# Designing a minibinder against OsmC

A lone glutamate stands among the lysines, arginines and aromatic rings of a mostly helical site on the bacterial osmotically inducible protein OsmC. A 75-residue minibinder faces this site with two helices.

Target sequence: MYKVEVSHRKDLVFQAKAGGAQLLIDAKGSGFTPLDALLAGLGSCIGVYIRKYAAGAKLAVENFKLSVEAELSQEPPLRFRQINVYLDLGGAQLEERRLGPLLEFIKNCPVHNTLKGNPEVSIKVWNSPSHKHAKNL

Starting binder sequence: GPGETPEEEFERNFVLALMAILRKHIADVRDRKENGGMENLDRDHVEILIEAARNAGPDSPELIALVTELEAALQ

This is the structural model for those sequences.
Amino acid sequence: MYKVEVSHRKDLVFQAKAGGAQLLIDAKGSGFTPLDALLAGLGSCIGVYIRKYAAGAKLAVENFKLSVEAELSQEPPLRFRQINVYLDLGGAQLEERRLGPLLEFIKNCPVHNTLKGNPEVSIKVWNSPSHKHAKNL
Amino acid sequence: GPGETPEEEFERNFVLALMAILRKHIADVRDRKENGGMENLDRDHVEILIEAARNAGPDSPELIALVTELEAALQ
């Protein structure tokens, strides 16, 4: 089970906790916005898969950079309608024939699969001091 | 599964992703042998994936079985 606890701090500032790690989110753009955090999750998940693949394929792919860009929809509902990931391999200079297998592998990262799969999102509400009986929305 | 750490779950899902890729290529190679198209198979692509899978999951019997199956299909 993956779990992130998000707590409101003040204004539009939130603290996200997962295990011993924390991330501060500010919808007003001082740091990471909620949408930035989504894109960062995608980019880092792909980055992890690049490193795992490189280790398995014995490729010296380190110190690479990813840019994750997204276009918002022009009409409601507001959403990303296009996400582009640009991978700069740095000085690795991979042979051309190795790029296809790398790309096939990294497209299997869980965040990419999650976005492609359009998972259901349910919201349950507790409006009491006790969590005995959650209300479904 | 139950009781897994996030790191353990991630590693299991990583191996499952490799297995899914290998199954896809096994099916593709077998289809090409039956229906034609082996001459257009990118063998380097498939062989690079085999190498990566061996190095990434040497202790996974299920992954190694798929590697062996794909190698046999390429014969």

All structures and binding outcomes here come from computation, not measurement. Each candidate makes one edit to the current lead, the best design up to that point, and is compared with it.

## Helix 2's edge and helix 1's aromatic rings

Is Glu51Tyr positive, negative or neutral for predicted affinity? Neutral, most likely. On binder helix 2, the glutamate only grazes target Gly56 and Arg98, while the tyrosine rests against target Ala57 and Lys58. The added packing brings no evident benefit, and the starting design remains the current lead.

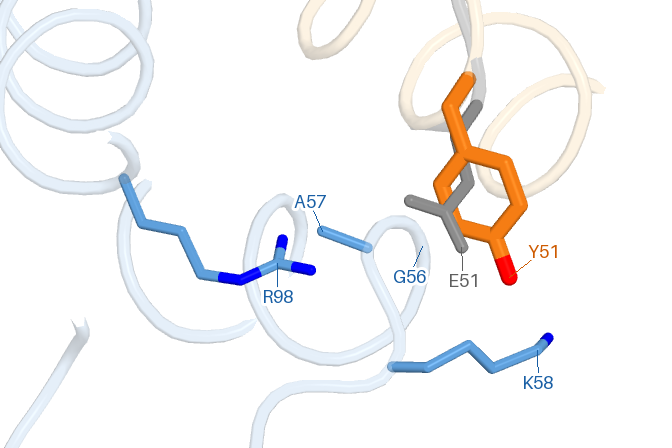
Glu51Tyr, with the old side chain in gray, the new one in orange and target Gly56, Ala57, Lys58 and Arg98 in blue. Each close-up shows one of several predicted models, with close polar atoms joined by dashes; the description keeps to bonds found in a majority of the models.

Might Phe10Trp be expected to bind more poorly? No; it should bind better. The helix 1 phenylalanine lies against target Val48, Tyr49 and Lys52. Tryptophan keeps Val48 and Tyr49 and exchanges Lys52 for Pro110, while binder Glu9 gains a hydrogen bond to target Tyr2. The broader ring probably covers this nonpolar patch more fully. The edit is carried forward.

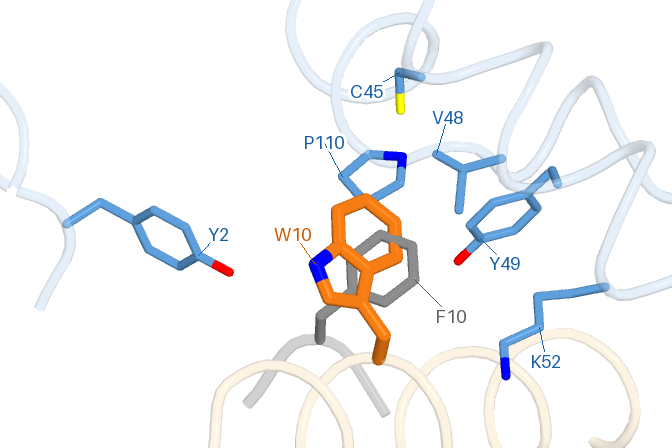
Phe10Trp with target Tyr2, Cys45, Val48, Tyr49, Lys52 and Pro110.

How does Phe14Leu compare with the current lead? It falls short in predicted affinity and is set aside. One turn along from Trp10, binder Phe14 spans target Val48, Tyr49, Lys52 and Phe105, of which leucine reaches only Lys52 and Phe105. Binder Ala56 gains contact with target Gly56, but this apparently cannot replace the reach of a flat aromatic ring.

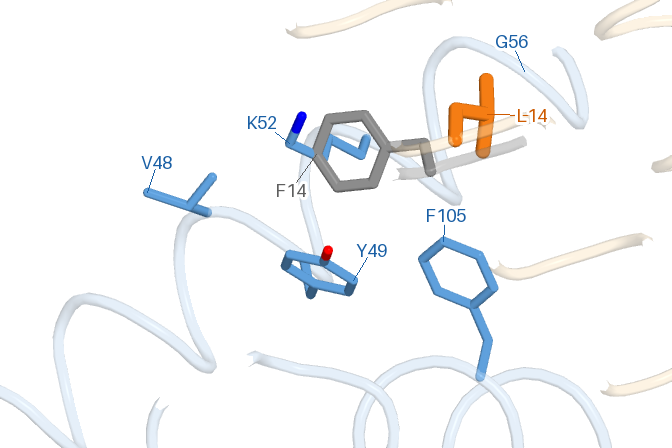
Phe14Leu with target Val48, Tyr49, Lys52, Gly56 and Phe105.

## Along the target from Arg98 to Asn108

Does His45Leu raise predicted affinity, lower it or leave it alone? It lowers it sharply, and histidine stays. From helix 2, His45 sits against target Gly100 and Pro101 and hydrogen-bonds to target Glu104. Leucine cannot make that bond, a plausible cause, although the candidate cannot be placed reliably enough to inspect its contacts.

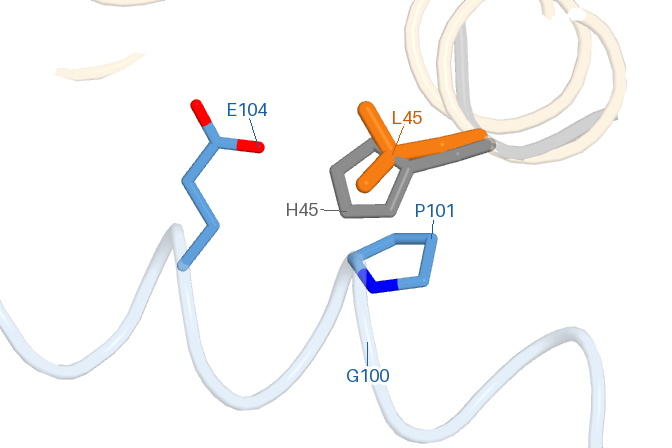
His45Leu with target Gly100, Pro101 and Glu104.

Would Glu51Leu be expected to weaken binding? Yes, poorer binding is predicted, so the edit is dropped. In the current lead, binder Glu51 forms a salt bridge with target Arg98, whereas leucine finds no lasting partner. The cost could come from losing the charge pair or from leaving a greasy side chain exposed; this candidate alone cannot separate them.

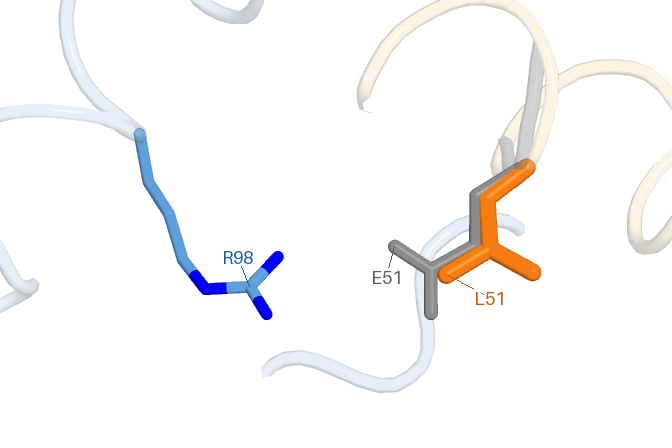
Glu51Leu with target Arg98.

Where does Ala17Tyr stand against the current lead? Its predicted binding is weaker, and it is not kept. The helix 1 alanine touches target Asn108. Tyrosine adds packing with target Tyr49 and Phe105 and a hydrogen bond to the Phe105 backbone. However, binder Glu9 loses its hold on target Tyr2, and binder Trp10 trades target Tyr49 for Lys52. Although binder Ile48 gains target Tyr53, the bulky ring seems to disturb more than it supplies.

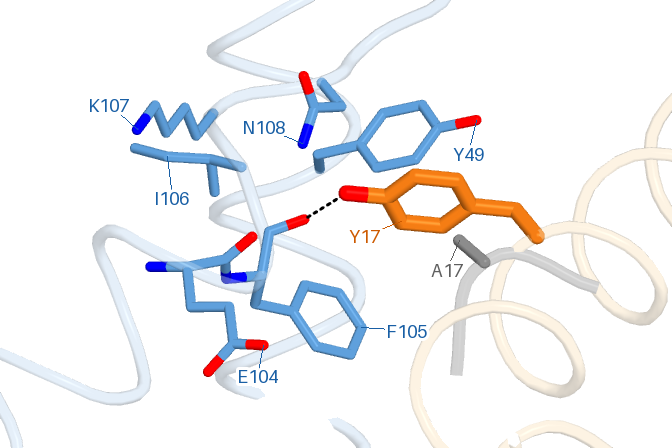
Ala17Tyr with target Tyr49 and the stretch from Glu104 to Asn108.

Is the predicted effect of Leu49Gly on affinity positive, negative or neutral? Strongly negative, so leucine stays. On helix 2, Leu49 rests on target Pro101, and the glycine candidate yields no dependable bound arrangement. Removing the side chain probably costs nonpolar packing, and glycine's flexibility may also loosen the helix.

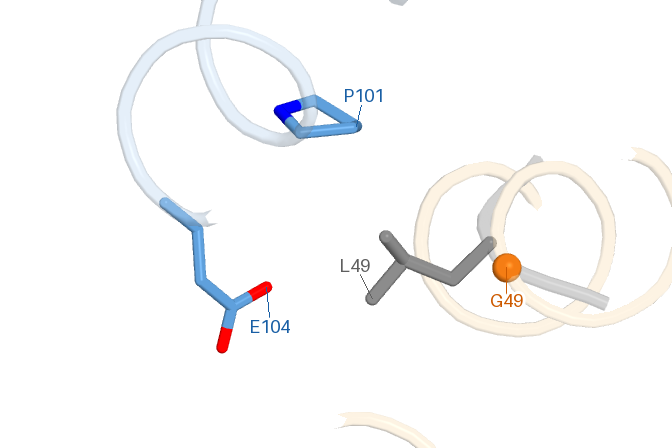
Leu49Gly with target Pro101 and Glu104.

## The two ends of helix 1's binding face

Might Glu9Phe bind more poorly? No; predicted binding is similar. Binder Glu9 both touches and hydrogen-bonds to Tyr2, in a target loop, and phenylalanine retains only the packing. Meanwhile, binder Asn13 gains hydrogen bonding to target Tyr49 and contact with target Pro110, which may offset the loss. The current lead is unchanged.

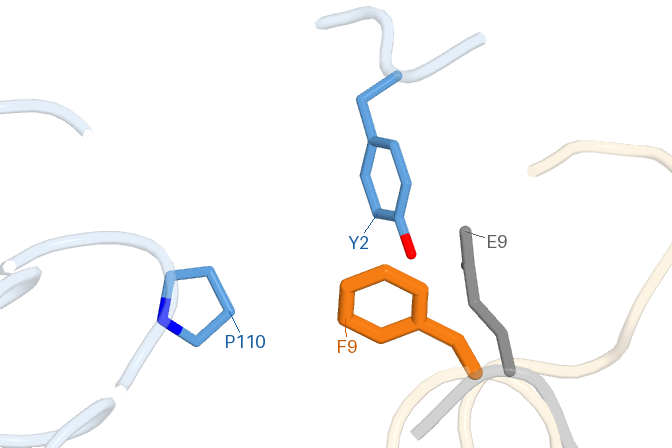
Glu9Phe with target Tyr2 and Pro110.

How does His25Tyr compare in affinity with the current lead? It is predicted to fall far short and is discarded. Binder His25 lies against target Glu104 and hydrogen-bonds to it. With tyrosine there is no trustworthy model of the complex. Its hydroxyl can donate a hydrogen bond, but it sits farther out than histidine's nitrogens and may not suit the spacing.

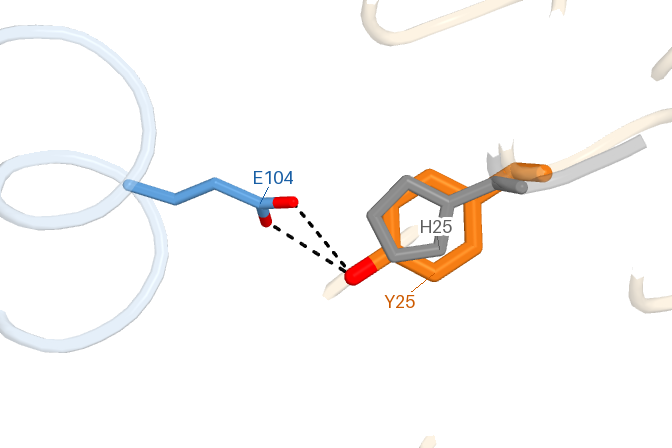
His25Tyr with target Glu104.

## Helix 2 near target Gly56 and Arg98

Does Ala56His count as a gain, a loss or neither for predicted affinity? Neither, most likely. Binder Ala56 just brushes target Gly56. Histidine packs against target Tyr53 and Gly56 and hydrogen-bonds to the target backbone at Lys52, Tyr53 and Gly56. Those bonds may only repay the cost of taking polar groups out of water. The edit is not adopted.

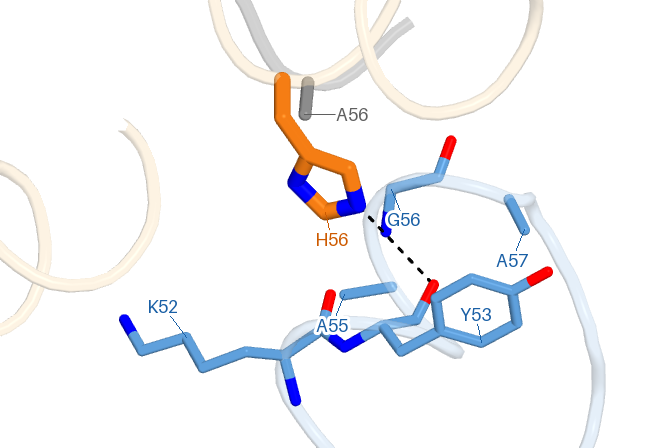
Ala56His with target Lys52, Tyr53, Ala55, Gly56 and Ala57.

Should poorer binding be expected from Glu51Asp? No; it should be about the same, and the current lead stands. The shorter aspartate loses the salt bridge to target Arg98 and has no consistent target contact, while binder Trp10 picks up target Cys45. The bridge therefore looks dispensable. Leucine's poorer result here may instead reflect a nonpolar group left without a partner, since aspartate is comfortable in water and tyrosine finds a surface to lean on.

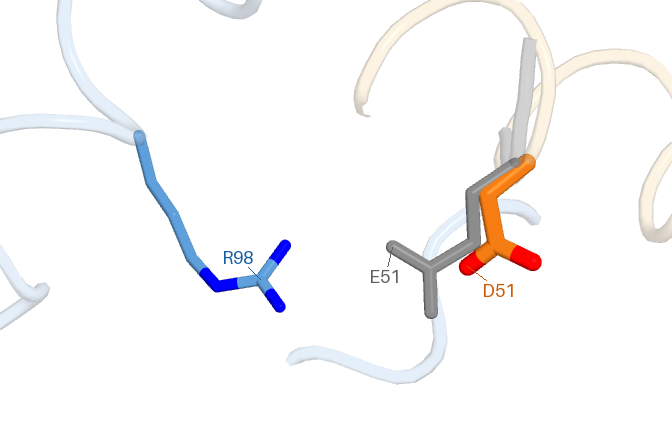
Glu51Asp with target Arg98.

How does Ala56Ile measure up to the current lead? It outperforms it by a wide margin in predicted affinity. Where alanine hardly reaches target Gly56, isoleucine settles against target Lys52, Tyr53 and Gly56, and the gain comes despite binder Glu51 losing its bridge to target Arg98. Histidine reaches this surface too, so the advantage probably lies in isoleucine's shape and nonpolar character. This candidate becomes the current lead.

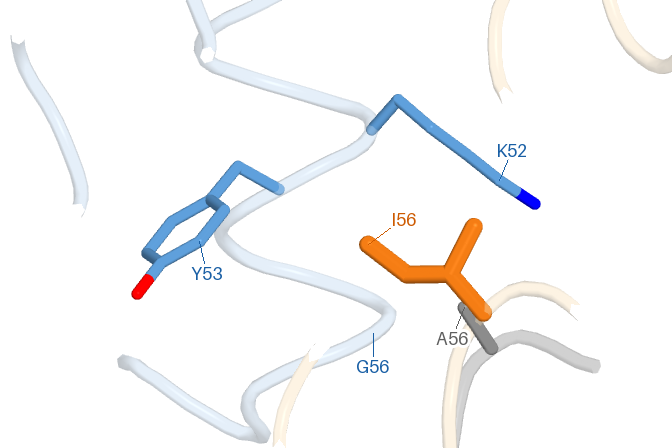
Ala56Ile with target Lys52, Tyr53 and Gly56.

## Between target Glu104 and Tyr53

Is His25Phe positive, negative or neutral for predicted affinity? Negative, most likely, so histidine is retained. Phenylalanine still lies against target Glu104 but cannot hydrogen-bond to it. A ring alone appears insufficient beside this carboxylate, although the predicted loss is smaller than with tyrosine.

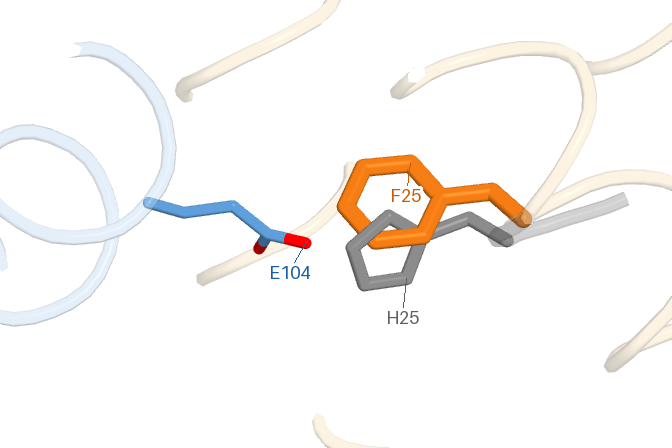
His25Phe with target Glu104.

Might Asn55Ala be expected to bind less well? No; similar binding is predicted. The helix 2 asparagine touches target Gly56 and hydrogen-bonds to its backbone, whereas alanine only skims it. Binder Ile56 also loses contact with that glycine, while binder Glu51 regains its bridge to target Arg98. Either the changes balance or the hydrogen bond contributes little. The current lead keeps Asn55.

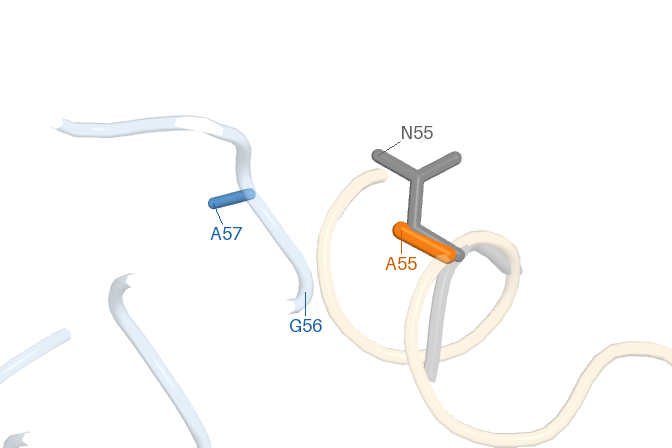
Asn55Ala with target Gly56 and Ala57.

How does Ala52Leu fare against the current lead? It is predicted to bind better. On helix 2, Ala52 contacts only target Tyr53, while leucine extends to target Gly56, Ala57 and Phe105 as well. Filling the space between these aromatic residues plausibly outweighs the loss of the salt bridge from binder Asp44 to target Arg97. The edit is carried forward.

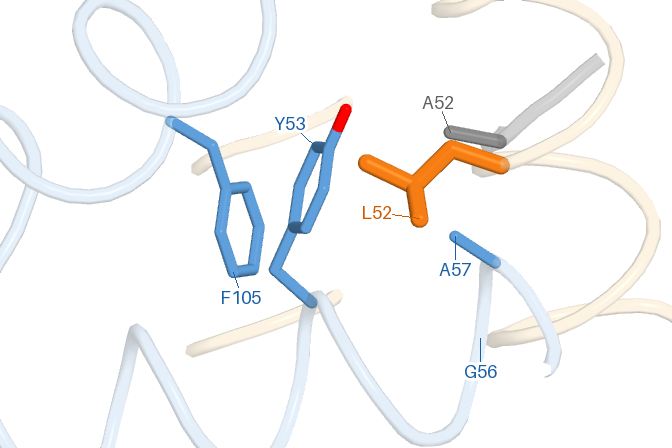
Ala52Leu with target Tyr53, Gly56, Ala57 and Phe105.

## Around target Pro101 and Glu104

Does Ile48Val help predicted affinity, harm it or do neither? Neither, most likely. Both side chains reach from helix 2 to target Arg97, Arg98 and Pro101, suggesting that isoleucine's extra carbon is not needed. With no clear gain, Ile48 stays.

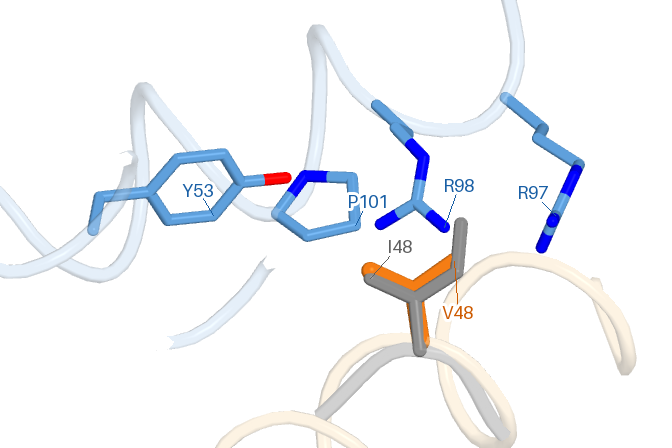
Ile48Val with target Tyr53, Arg97, Arg98 and Pro101.

Could His25Thr bind more poorly? Yes, weaker binding is expected, and the edit is dropped. Threonine gives up histidine's packing and hydrogen bond with target Glu104 and makes no stable contact of its own. Binder Leu52 also loses target Phe105, though binder Asp44 now touches target Arg97. Threonine is polar but probably too short to reach the glutamate.

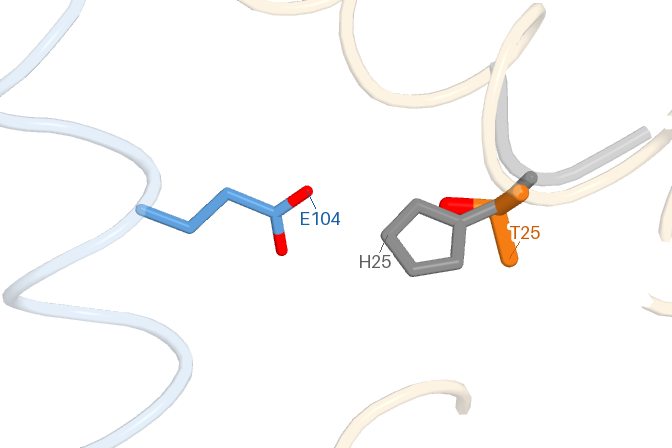
His25Thr with target Glu104.

How does Leu49Asn compare with the current lead? It trails in predicted affinity and is not kept. Asparagine exchanges leucine's packing against target Pro101 for a hydrogen bond to target Glu104. Binder His25 loses its own bond to that glutamate, binder Ile21 loses target Asn108, and binder Asn13 loses a backbone hydrogen bond with target Tyr49. Together with the glycine result, this suggests that the position needs nonpolar bulk.

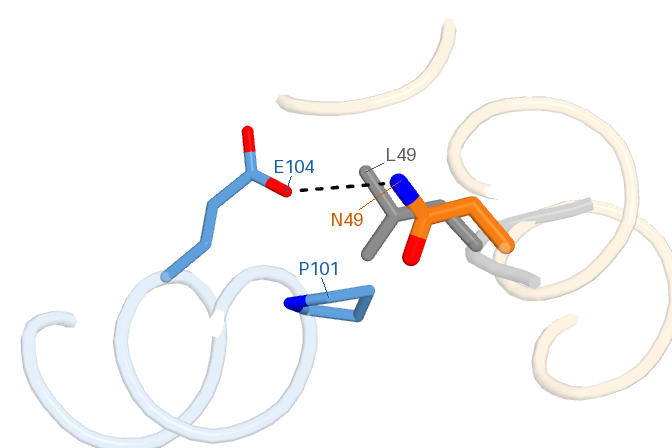
Leu49Asn with target Pro101 and Glu104.

## The whole interface

The best design in the series is Phe10Trp+Ala52Leu+Ala56Ile. It is predicted to bind far better than the start, and its interface is modelled with confidence.

Final binder sequence: GPGETPEEEWERNFVLALMAILRKHIADVRDRKENGGMENLDRDHVEILIELARNIGPDSPELIALVTELEAALQ

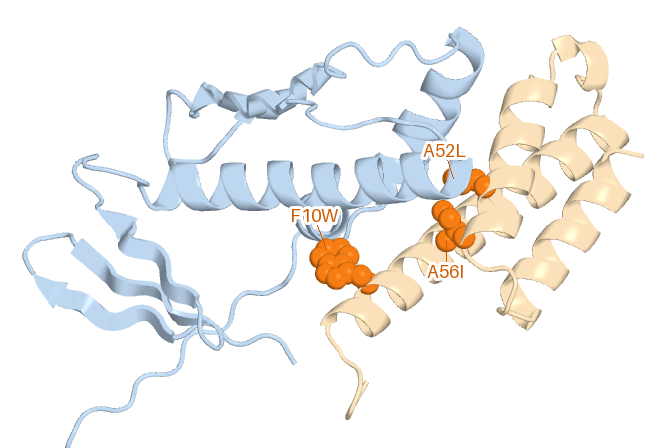
The final complex, with the target in pale blue, the binder in pale orange and side chains that differ from the start as orange spheres.

The predictions favor broad aromatic rings on binder helix 1: tryptophan at position 10 against target Val48, Tyr49 and Pro110, and phenylalanine at 14 spanning target Tyr49 and Phe105. On helix 2, they favor aliphatic bulk, with leucine at 49 on target Pro101, leucine at 52 against target Tyr53 and Phe105, and especially isoleucine at 56 beside target Lys52 and Gly56. Target Glu104 is best served by histidines at binder positions 25 and 45, each hydrogen-bonding to it.

Binder positions 9, 48 and 55 tolerate the replacements tried, and 51 accepts aspartate or tyrosine but fares worse with leucine. The predictions argue against replacing either histidine, shrinking Phe14, putting glycine or asparagine at 49, or crowding position 17 with tyrosine. On this target, they reward added nonpolar packing that preserves the histidine bonds to Glu104.